The target is an Sm domain-containing protein from Sulfolobaceae: MSDAKIVLENLLDKSILIIVRWDIRIKGTLKGFDNHLNVLLTDAEEIIDETKSRKLGTIVIRGDSITYIYAVE

The starting binder is an antibody Fv: VH: EVQLVESGGDLVKPGGSLKLSCAASRFSIKFYFMSWVRQTPDKRLEWVATINLDGSEKYYPDSVKGRFTISRDNAKNTLYLQMSSLRSEDTAMYYCARKFSGAMSYWGQGTSVTVSS VL: DVVMTQTPLSLPVSLGDQASISCRSSQSLLLFFGTNALHWYLQKPGQSPKVLMYKAPYRASGVSDRFSGSGSGTDFTLKISRVEAEDLGVYFCSQNLEGKTTFGAGTKLELK

This is the structural model for those sequences.
Amino acid sequence: MSDAKIVLENLLDKSILIIVRWDIRIKGTLKGFDNHLNVLLTDAEEIIDETKSRKLGTIVIRGDSITYIYAVE
Amino acid sequence: EVQLVESGGDLVKPGGSLKLSCAASRFSIKFYFMSWVRQTPDKRLEWVATINLDGSEKYYPDSVKGRFTISRDNAKNTLYLQMSSLRSEDTAMYYCARKFSGAMSYWGQGTSVTVSS
Amino acid sequence: DVVMTQTPLSLPVSLGDQASISCRSSQSLLLFFGTNALHWYLQKPGQSPKVLMYKAPYRASGVSDRFSGSGSGTDFTLKISRVEAEDLGVYFCSQNLEGKTTFGAGTKLELK
Repeated sequence: MSDAKIVLENLLDKSILIIVRWDIRIKGTLKGFDNHLNVLLTDAEEIIDETKSRKLGTIVIRGDSITYIYAVE
Repeated sequence: EVQLVESGGDLVKPGGSLKLSCAASRFSIKFYFMSWVRQTPDKRLEWVATINLDGSEKYYPDSVKGRFTISRDNAKNTLYLQMSSLRSEDTAMYYCARKFSGAMSYWGQGTSVTVSS
Repeated sequence: DVVMTQTPLSLPVSLGDQASISCRSSQSLLLFFGTNALHWYLQKPGQSPKVLMYKAPYRASGVSDRFSGSGSGTDFTLKISRVEAEDLGVYFCSQNLEGKTTFGAGTKLELK
């Protein structure tokens, strides 16, 4: 199991922030991932600025578009 | 009150080199993509470089690729632009910008670069 | 490169007028989750640019609801319902597809 998959397993059911290519920011609850690091988020939101977000619901983000993943504190 | 303060702009001759700095305060640059954008004398805006959070990826338009290098020192909270092989068309006001969600969310006050013989 | 075309380049107005600025891109700016990689900036006289709108319709913090953005894909519009003196300046649109940013040429909003 890759180190990235170990990190993602520890983030299951937690609120995370994903930065996709070109500094697009998405927050949501991590509900799953696959061997290609595609991730399933629930209650997902696109972050528009520091104070505003846009609801996306349940989404899958392709692993090849992800630059960073953070736990939300 | 995010602050970005550029410095290092100067008058240089064609073919010369110059290093610009951008000191950030009241936020940590380590959490943001950072960019340089220039405004030419005709008032047009031109993006010239972007750097990701840790500096592992850097992006440039063809007009400056190979001549300009963006870098960051997250410990000093400072962004840099190394310019070389300068041309008259590089004459501009150079702005440091913090990116958020794909936009240039905050801009500095600019530092002026003039390239003339 | 994605070409951004703004019209008009100069927009003379009286205070209280409605103003409308167009921005068109040579490629679709629509992202897969439904927002557009299109942003607006205002540069007031003697100042650096400041972000005005994110992703077409989303106002930046502190921006009056007199500003509205619309459009999707290739055609975008910024509207000001009642122009005030502090709205004067140059408006730029930009795109940020694929890590490359290009700007429109600007629209100067100025008094008649």

The site consists mainly of β-strands and their connecting loops. One stretch presents Trp22, Asp23 and Arg25, another carries the acidic Glu46, Asp49 and Glu50, and Tyr68 lies on a further strand. In the starting complex, CDR-H3 lies against Asp23 and the segment from Ile47 to Glu50, CDR-H2 meets Trp22 and Tyr68, and CDR-L1 reaches a hydrophobic patch around Ile24, Ile26 and Leu56.

Antibody residues are marked VH or VL and numbered sequentially along each chain; unmarked residues belong to the target. Each variant is compared with the parent sequence, meaning the best design up to that point. All structures and binding effects here are computational predictions, not experimental observations.

Changing VH Lys99 to Val together with VL Thr35 to Ser is predicted to be helpful. VH residue 99, in CDR-H3, only grazes Asp23 in either form, so no salt bridge is sacrificed with the lysine. In CDR-L1, serine keeps the hydrogen bond to Glu46 but, lacking threonine's methyl group, loses the packing against Glu46 and Arg54. The contacts do not explain the gain, and neither change can be credited alone. This variant becomes the parent sequence.

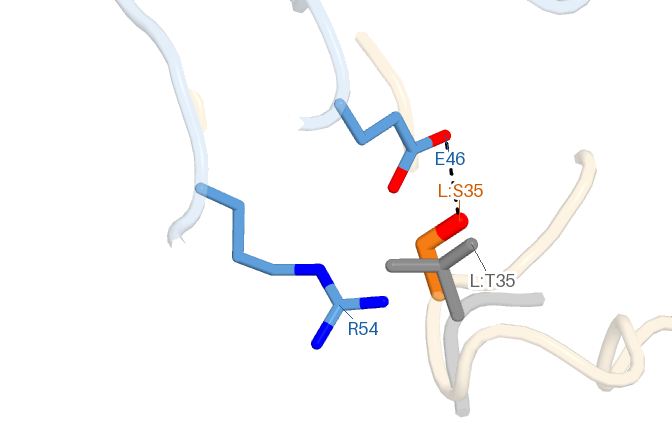
VL Thr35 to Ser beside Glu46 and Arg54, with the old side chain in gray, the new one in orange and target residues in blue. Only one of the repeated predictions is pictured each time, with dashes for its possible hydrogen bonds; the text follows the consensus of the predictions, so the two can differ.

The pair VH Leu53 to Trp and VL Phe33 to Tyr is expected to reduce affinity. In the parent, VH Leu53 of CDR-H2 rests on Tyr68, while VL Phe33 of CDR-L1 sits among Ile24, Ile26, Leu56 and Ile59. The variant has no reliable modelled pose. A bulky indole at the first position or a hydroxyl in the nonpolar surroundings of the second could be responsible. Both changes are dropped.

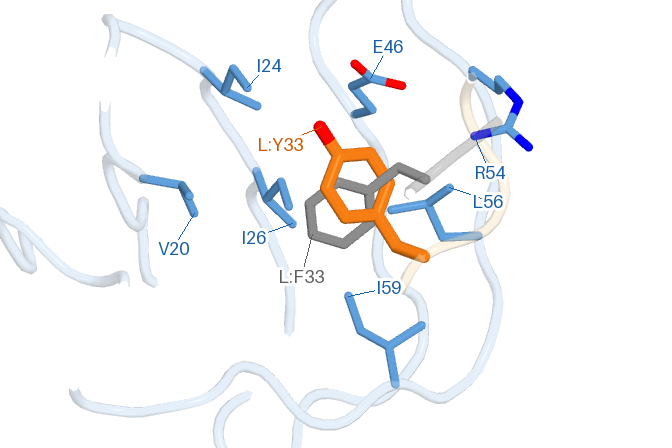
VL Phe33 to Tyr, with Ile24, Ile26, Leu56 and Ile59 among the surrounding target residues.

With VH Phe100 to Leu, predicted affinity increases. The phenylalanine in CDR-H3 spreads across Arg25, Ile47, Ile48 and Asp49, whereas leucine packs only against Asp49. Broader contact is therefore not necessarily better. A smaller, more flexible side chain may be easier to accommodate among these charged residues, although the contacts do not establish this. VH Leu100 is carried forward.

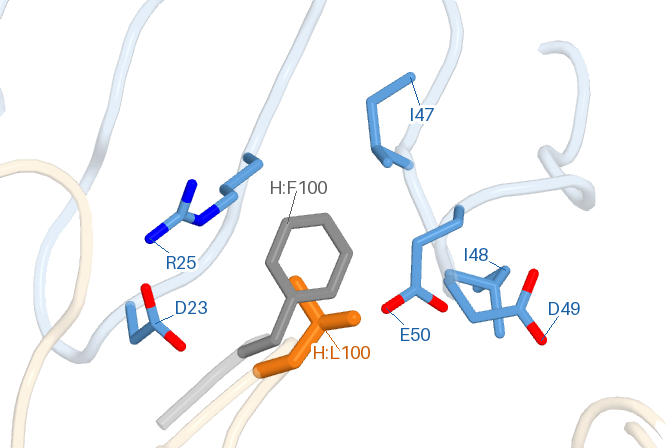
VH Phe100 to Leu near Arg25 and the segment from Ile47 to Glu50.

VL Thr101 to His is predicted to be neutral. Neither side chain at this CDR-L3 position makes steady contact with the target, so the imidazole has no partner there. Elsewhere, VH Leu100 picks up packing against Glu50 without apparent benefit. The parent sequence stays.

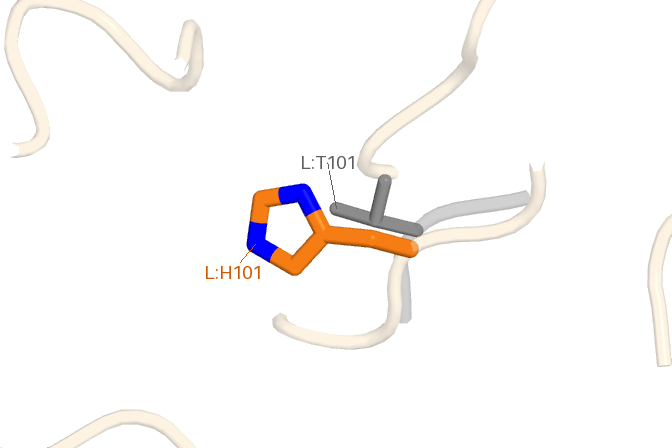
VL Thr101 to His, with no target residue close enough to draw.

Combining VH Tyr32 to Asp with VH Phe33 to Lys brings a large predicted loss. In the parent's CDR-H1, VH Tyr32 brushes Arg25 and VH Phe33 packs against Asp23. The new charges look complementary to those neighbors, yet the variant cannot be placed on the target with confidence. Removing adjacent aromatic rings may disturb the loop, and charged groups are costly to strip of water unless they pair precisely. Neither change is kept.

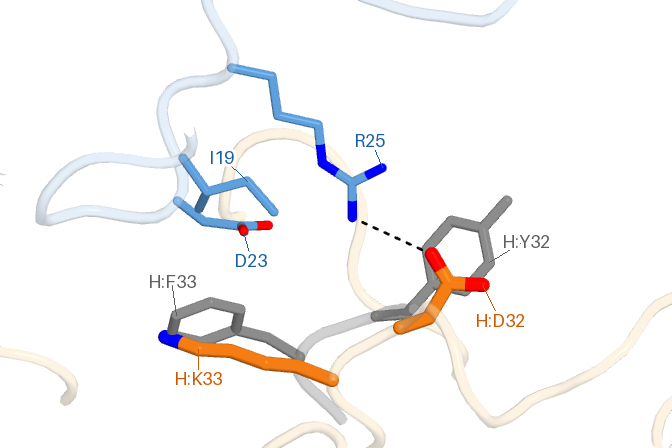
VH Tyr32 to Asp and VH Phe33 to Lys, with Ile19, Asp23 and Arg25.

Predicted affinity decreases when VH Leu100 to Phe is paired with VL Ser35 to Thr, both returns to the starting residues. The phenylalanine regains its contacts with Arg25, Ile47 and Ile48. At VL position 35, serine and threonine here behave alike, hydrogen bonding to Glu46 and packing against Arg54. The result agrees with the earlier preference for leucine but leaves the threonine's contribution unresolved. The parent is retained.

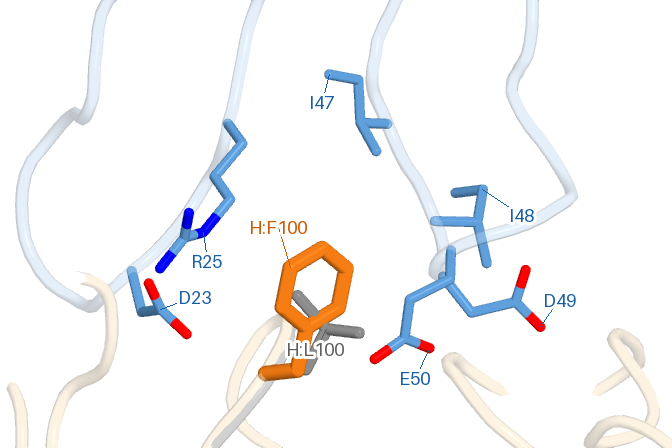
VH Leu100 to Phe, shown with Asp23, Arg25 and Ile47 through Glu50.

VH Phe33 to Asn with VH Leu53 to Trp is predicted to be strongly deleterious. The small, polar asparagine hardly reaches Asp23, against which the ring had packed. Tryptophan packs on Tyr68 and hydrogen bonds to it, but gives up leucine's contact with Ile19, and the neighboring VH Asp54 loses its own hydrogen bond to Tyr68. The new bond thus comes at the expense of an existing one. The pair is discarded.

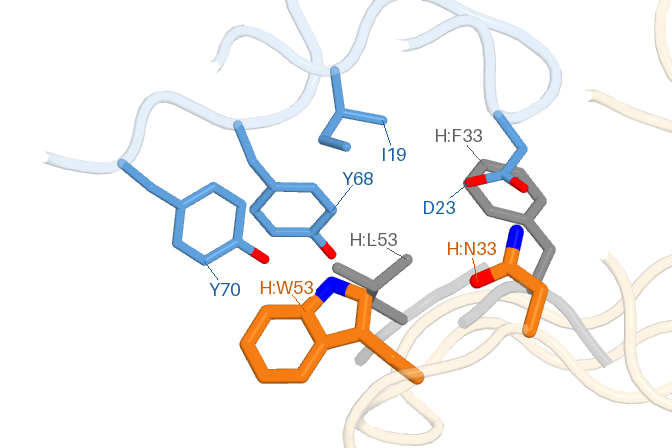
VH Phe33 to Asn and VH Leu53 to Trp, with Ile19, Asp23, Tyr68 and Tyr70.

On its own, VH Leu53 to Trp is expected to reduce affinity sharply. The indole keeps leucine's contacts with Ile19 and Tyr68 and extends to Tyr70, while VH Leu100 adds Glu50. Nothing in these contacts accounts for the loss, though a large, rigid ring may strain the fit of CDR-H2. The tryptophan could therefore explain the predicted losses of both earlier variants containing it, leaving VL Tyr33 and VH Asn33 unjudged individually. Leucine stays.

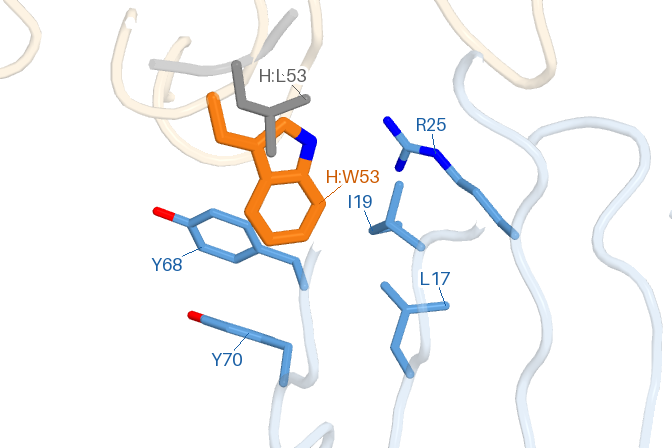
VH Leu53 to Trp, with Leu17, Ile19, Arg25, Tyr68 and Tyr70.

VL Phe32 to Arg is predicted to be beneficial. The phenylalanine in CDR-L1 has no steady partner on the target, whereas the long arginine reaches Ser65 and hydrogen bonds to it, despite approaching the like charge of Arg62. Nearby, VL Leu31 replaces VL Phe33 against Ile24, and VL Tyr58 gains a hydrogen bond to Arg54. Exchanging an unused hydrophobic ring for a hydrogen-bond donor plausibly outweighs the repulsion. The arginine joins the parent sequence.

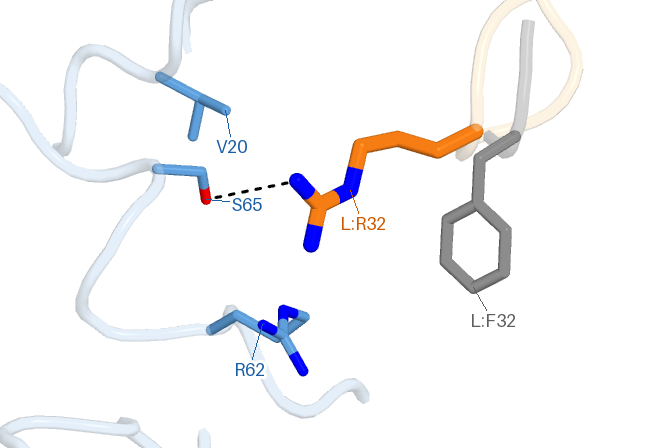
VL Phe32 to Arg, with Val20, Arg62 and Ser65.

In this new background, VL Thr101 to His is predicted to be harmless but no help. The position still has no lasting contact with the target. VL Phe33 recovers its packing on Ile24, evidently to little effect, and threonine is kept.

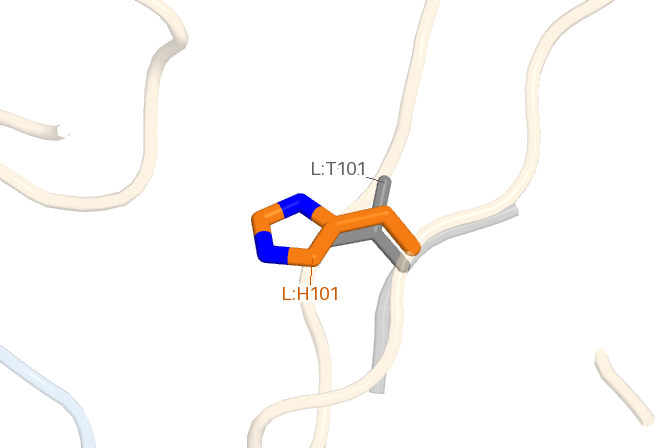
VL Thr101 to His, shown without any target residue in range.

A variant carrying VL Phe33 to Lys and VL Gly99 to Trp is predicted to be very harmful. The parent's VL Phe33 nestles among Val20, Ile26, Leu56, Ile59 and Ile61, while VL Gly99 in CDR-L3 just skims Trp22. No dependable pose emerges for the variant. Lysine would bring a charge into an aliphatic patch, and tryptophan would add bulk where glycine may allow a tight turn. Either could be the cause, and both are set aside.

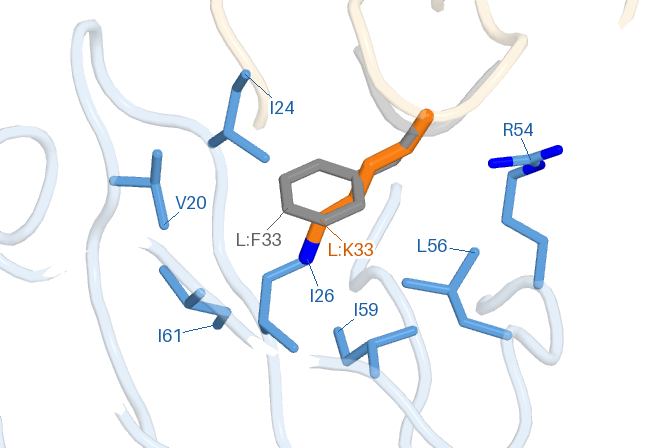
VL Phe33 to Lys, laid onto the earlier design's pose, near Val20, Ile24, Ile26, Leu56, Ile59 and Ile61.

For VL Lys55 to Pro, predicted affinity decreases steeply. This CDR-L2 lysine forms a salt bridge with Glu46, and the proline variant has no well-defined binding pose. Proline removes the positive charge, but it also restricts the backbone and lacks an amide hydrogen, so the loss may reflect loop shape as well as the missing ion pair. The lysine remains.

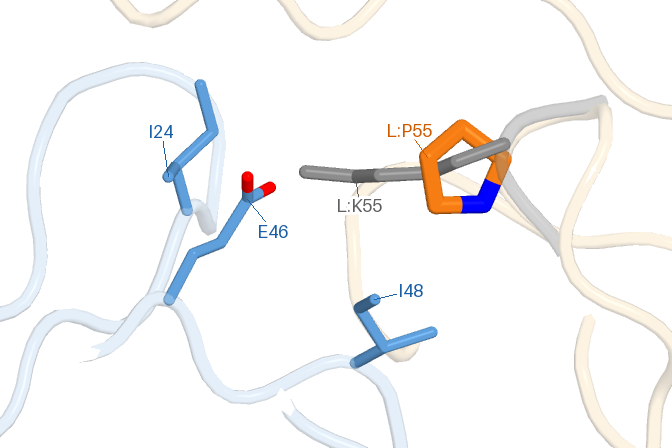
VL Lys55 to Pro, with Ile24, Glu46 and Ile48.

Together, VH Ile29 to Phe and VL Asn96 to Ser give a predicted gain. VH residue 29, in CDR-H1, has no steady target contact in either form, and the CDR-L3 serine loses asparagine's marginal contact with Trp22. The main differences appear elsewhere: VH Phe31 now packs on Tyr70, and VL Phe33 takes Ile24 back from VL Leu31. Meanwhile, VH Ser101 loses packing on Ile48 and VH Gly102 its backbone hydrogen bond to Asp23. The effect is probably indirect, through how the loops settle, and cannot be assigned to either change. Both enter the parent sequence.

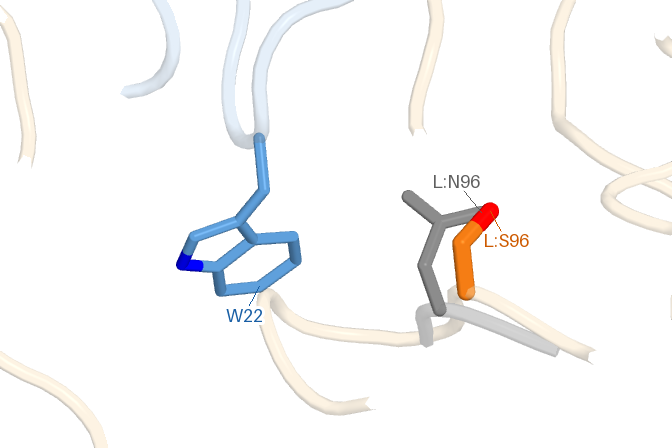
VL Asn96 to Ser beside Trp22.

VH Lys30 to Ser leaves predicted affinity about the same. Neither residue at this CDR-H1 position engages the target, so the charge seems dispensable. The adjacent VH Phe31 adds a contact with Leu17, but the parent is not displaced.

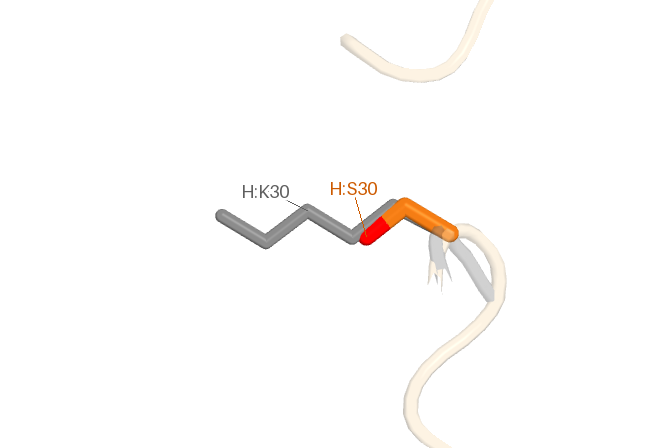
VH Lys30 to Ser, with no target residue near enough to appear.

Applied to the current parent, VL Thr101 to His is again predicted to be neutral. It remains out of steady contact, and although VH Ser101 regains packing on Ile48, the change is not adopted.

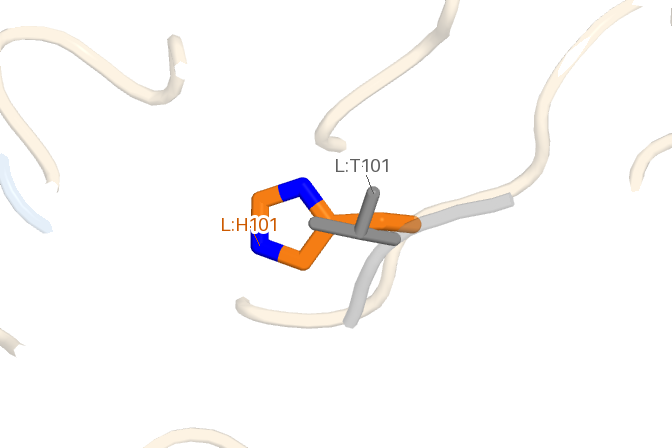
VL Thr101 to His, with the target outside drawing range.

VH Ser28 to Asp is not expected to alter affinity appreciably. Serine at this CDR-H1 position has no stable target contact, and the new carboxylate finds none either. The parent sequence stands.

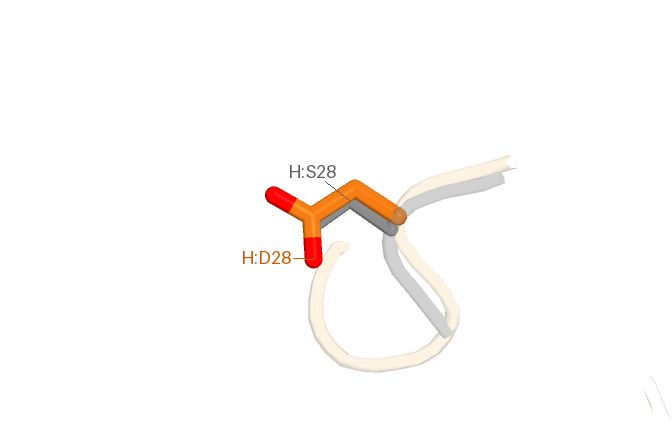
VH Ser28 to Asp, with no nearby target residue to show.

Making VH Ser28 to Asp and VH Lys30 to Ser together is also predicted to be neutral. Both positions stay clear of the target, and VH Phe31 again reaches Leu17. Even a combined shift toward negative charge seems to matter little here, and the pair is not kept.

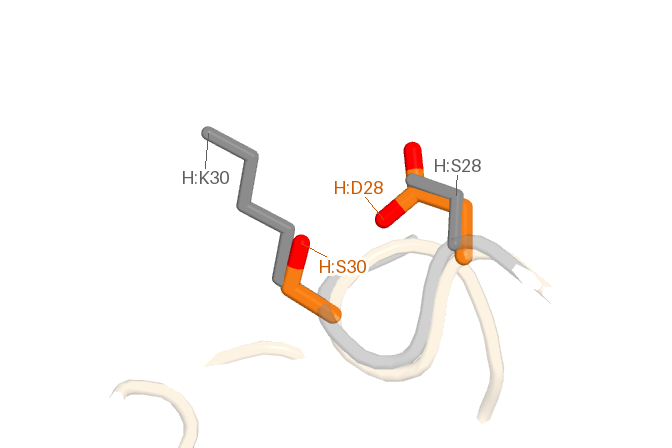
VH Ser28 to Asp and VH Lys30 to Ser, with no target residues drawn.

VL Ala37 to Gly brings no clear predicted gain or loss. The CDR-L1 position makes no steady contact with or without its methyl group. VL Leu31 gains packing on Ile24 and VL Phe33 on Val20, while VL Tyr58 loses it on Arg54, shifts that may offset one another. Alanine is retained.

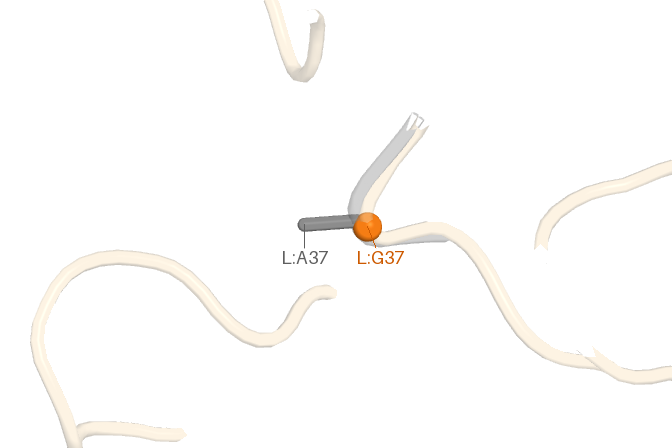
VL Ala37 to Gly, with no target residue close by.

The best design carries VH Phe29, Val99 and Leu100 with VL Arg32, Ser35 and Ser96. It has a confidently modelled interface and a large predicted gain over the starting Fv.

Its sequence is: VH: EVQLVESGGDLVKPGGSLKLSCAASRFSFKFYFMSWVRQTPDKRLEWVATINLDGSEKYYPDSVKGRFTISRDNAKNTLYLQMSSLRSEDTAMYYCARVLSGAMSYWGQGTSVTVSS VL: DVVMTQTPLSLPVSLGDQASISCRSSQSLLLRFGSNALHWYLQKPGQSPKVLMYKAPYRASGVSDRFSGSGSGTDFTLKISRVEAEDLGVYFCSQSLEGKTTFGAGTKLELK

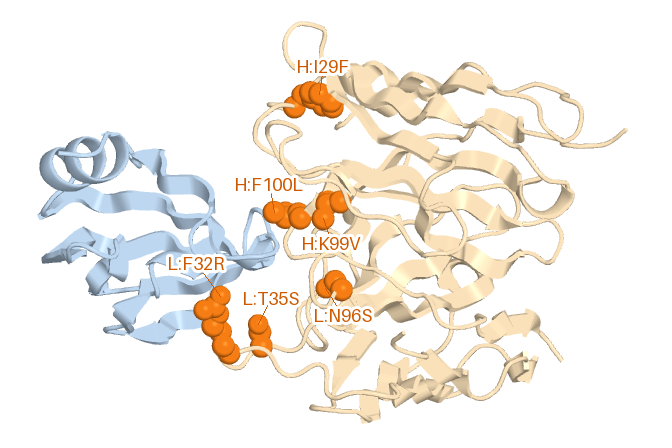
The whole final complex, with the target in pale blue, the binder in pale orange and side chains that differ from the start as orange spheres.

For this target, the predictions favor hydrophobic side chains of suitable size surrounded by well-placed polar contacts. VL Phe33 covers the patch of Ile24, Ile26, Leu56 and Ile59, and VH Phe33 packs against Asp23. Leucine is preferred to larger aromatics at VH positions 53 and 100, against Tyr68 and Asp49 respectively. Further packing comes from VH Phe31 on Tyr70, VH Tyr59 and VL Glu98 on Trp22, and VL Tyr54 and Tyr58 on Ile48.

The modelled salt bridges call for positive charge at VL Lys55 and VH Arg98, opposite Glu46 and Glu50, and negative charge at VH Glu57, opposite Arg21, although only the first was probed. Hydrogen bonds need a long donor at VL position 32 for Ser65, a small hydroxyl at VL position 35 for Glu46, and VH Asp54 for Tyr68. VH Ser101 bonds to Asp23 and to the backbone of Ile47 and Ile48.

The predictions argue against tryptophan at VH position 53, phenylalanine at VH position 100 and proline at VL position 55. They also discourage polar or charged replacements for Phe33 in either chain, though these were tried only in pairs. The changes tried at VH positions 28 and 30 and VL positions 37 and 101 offer little, and added contact alone is a poor guide to predicted affinity.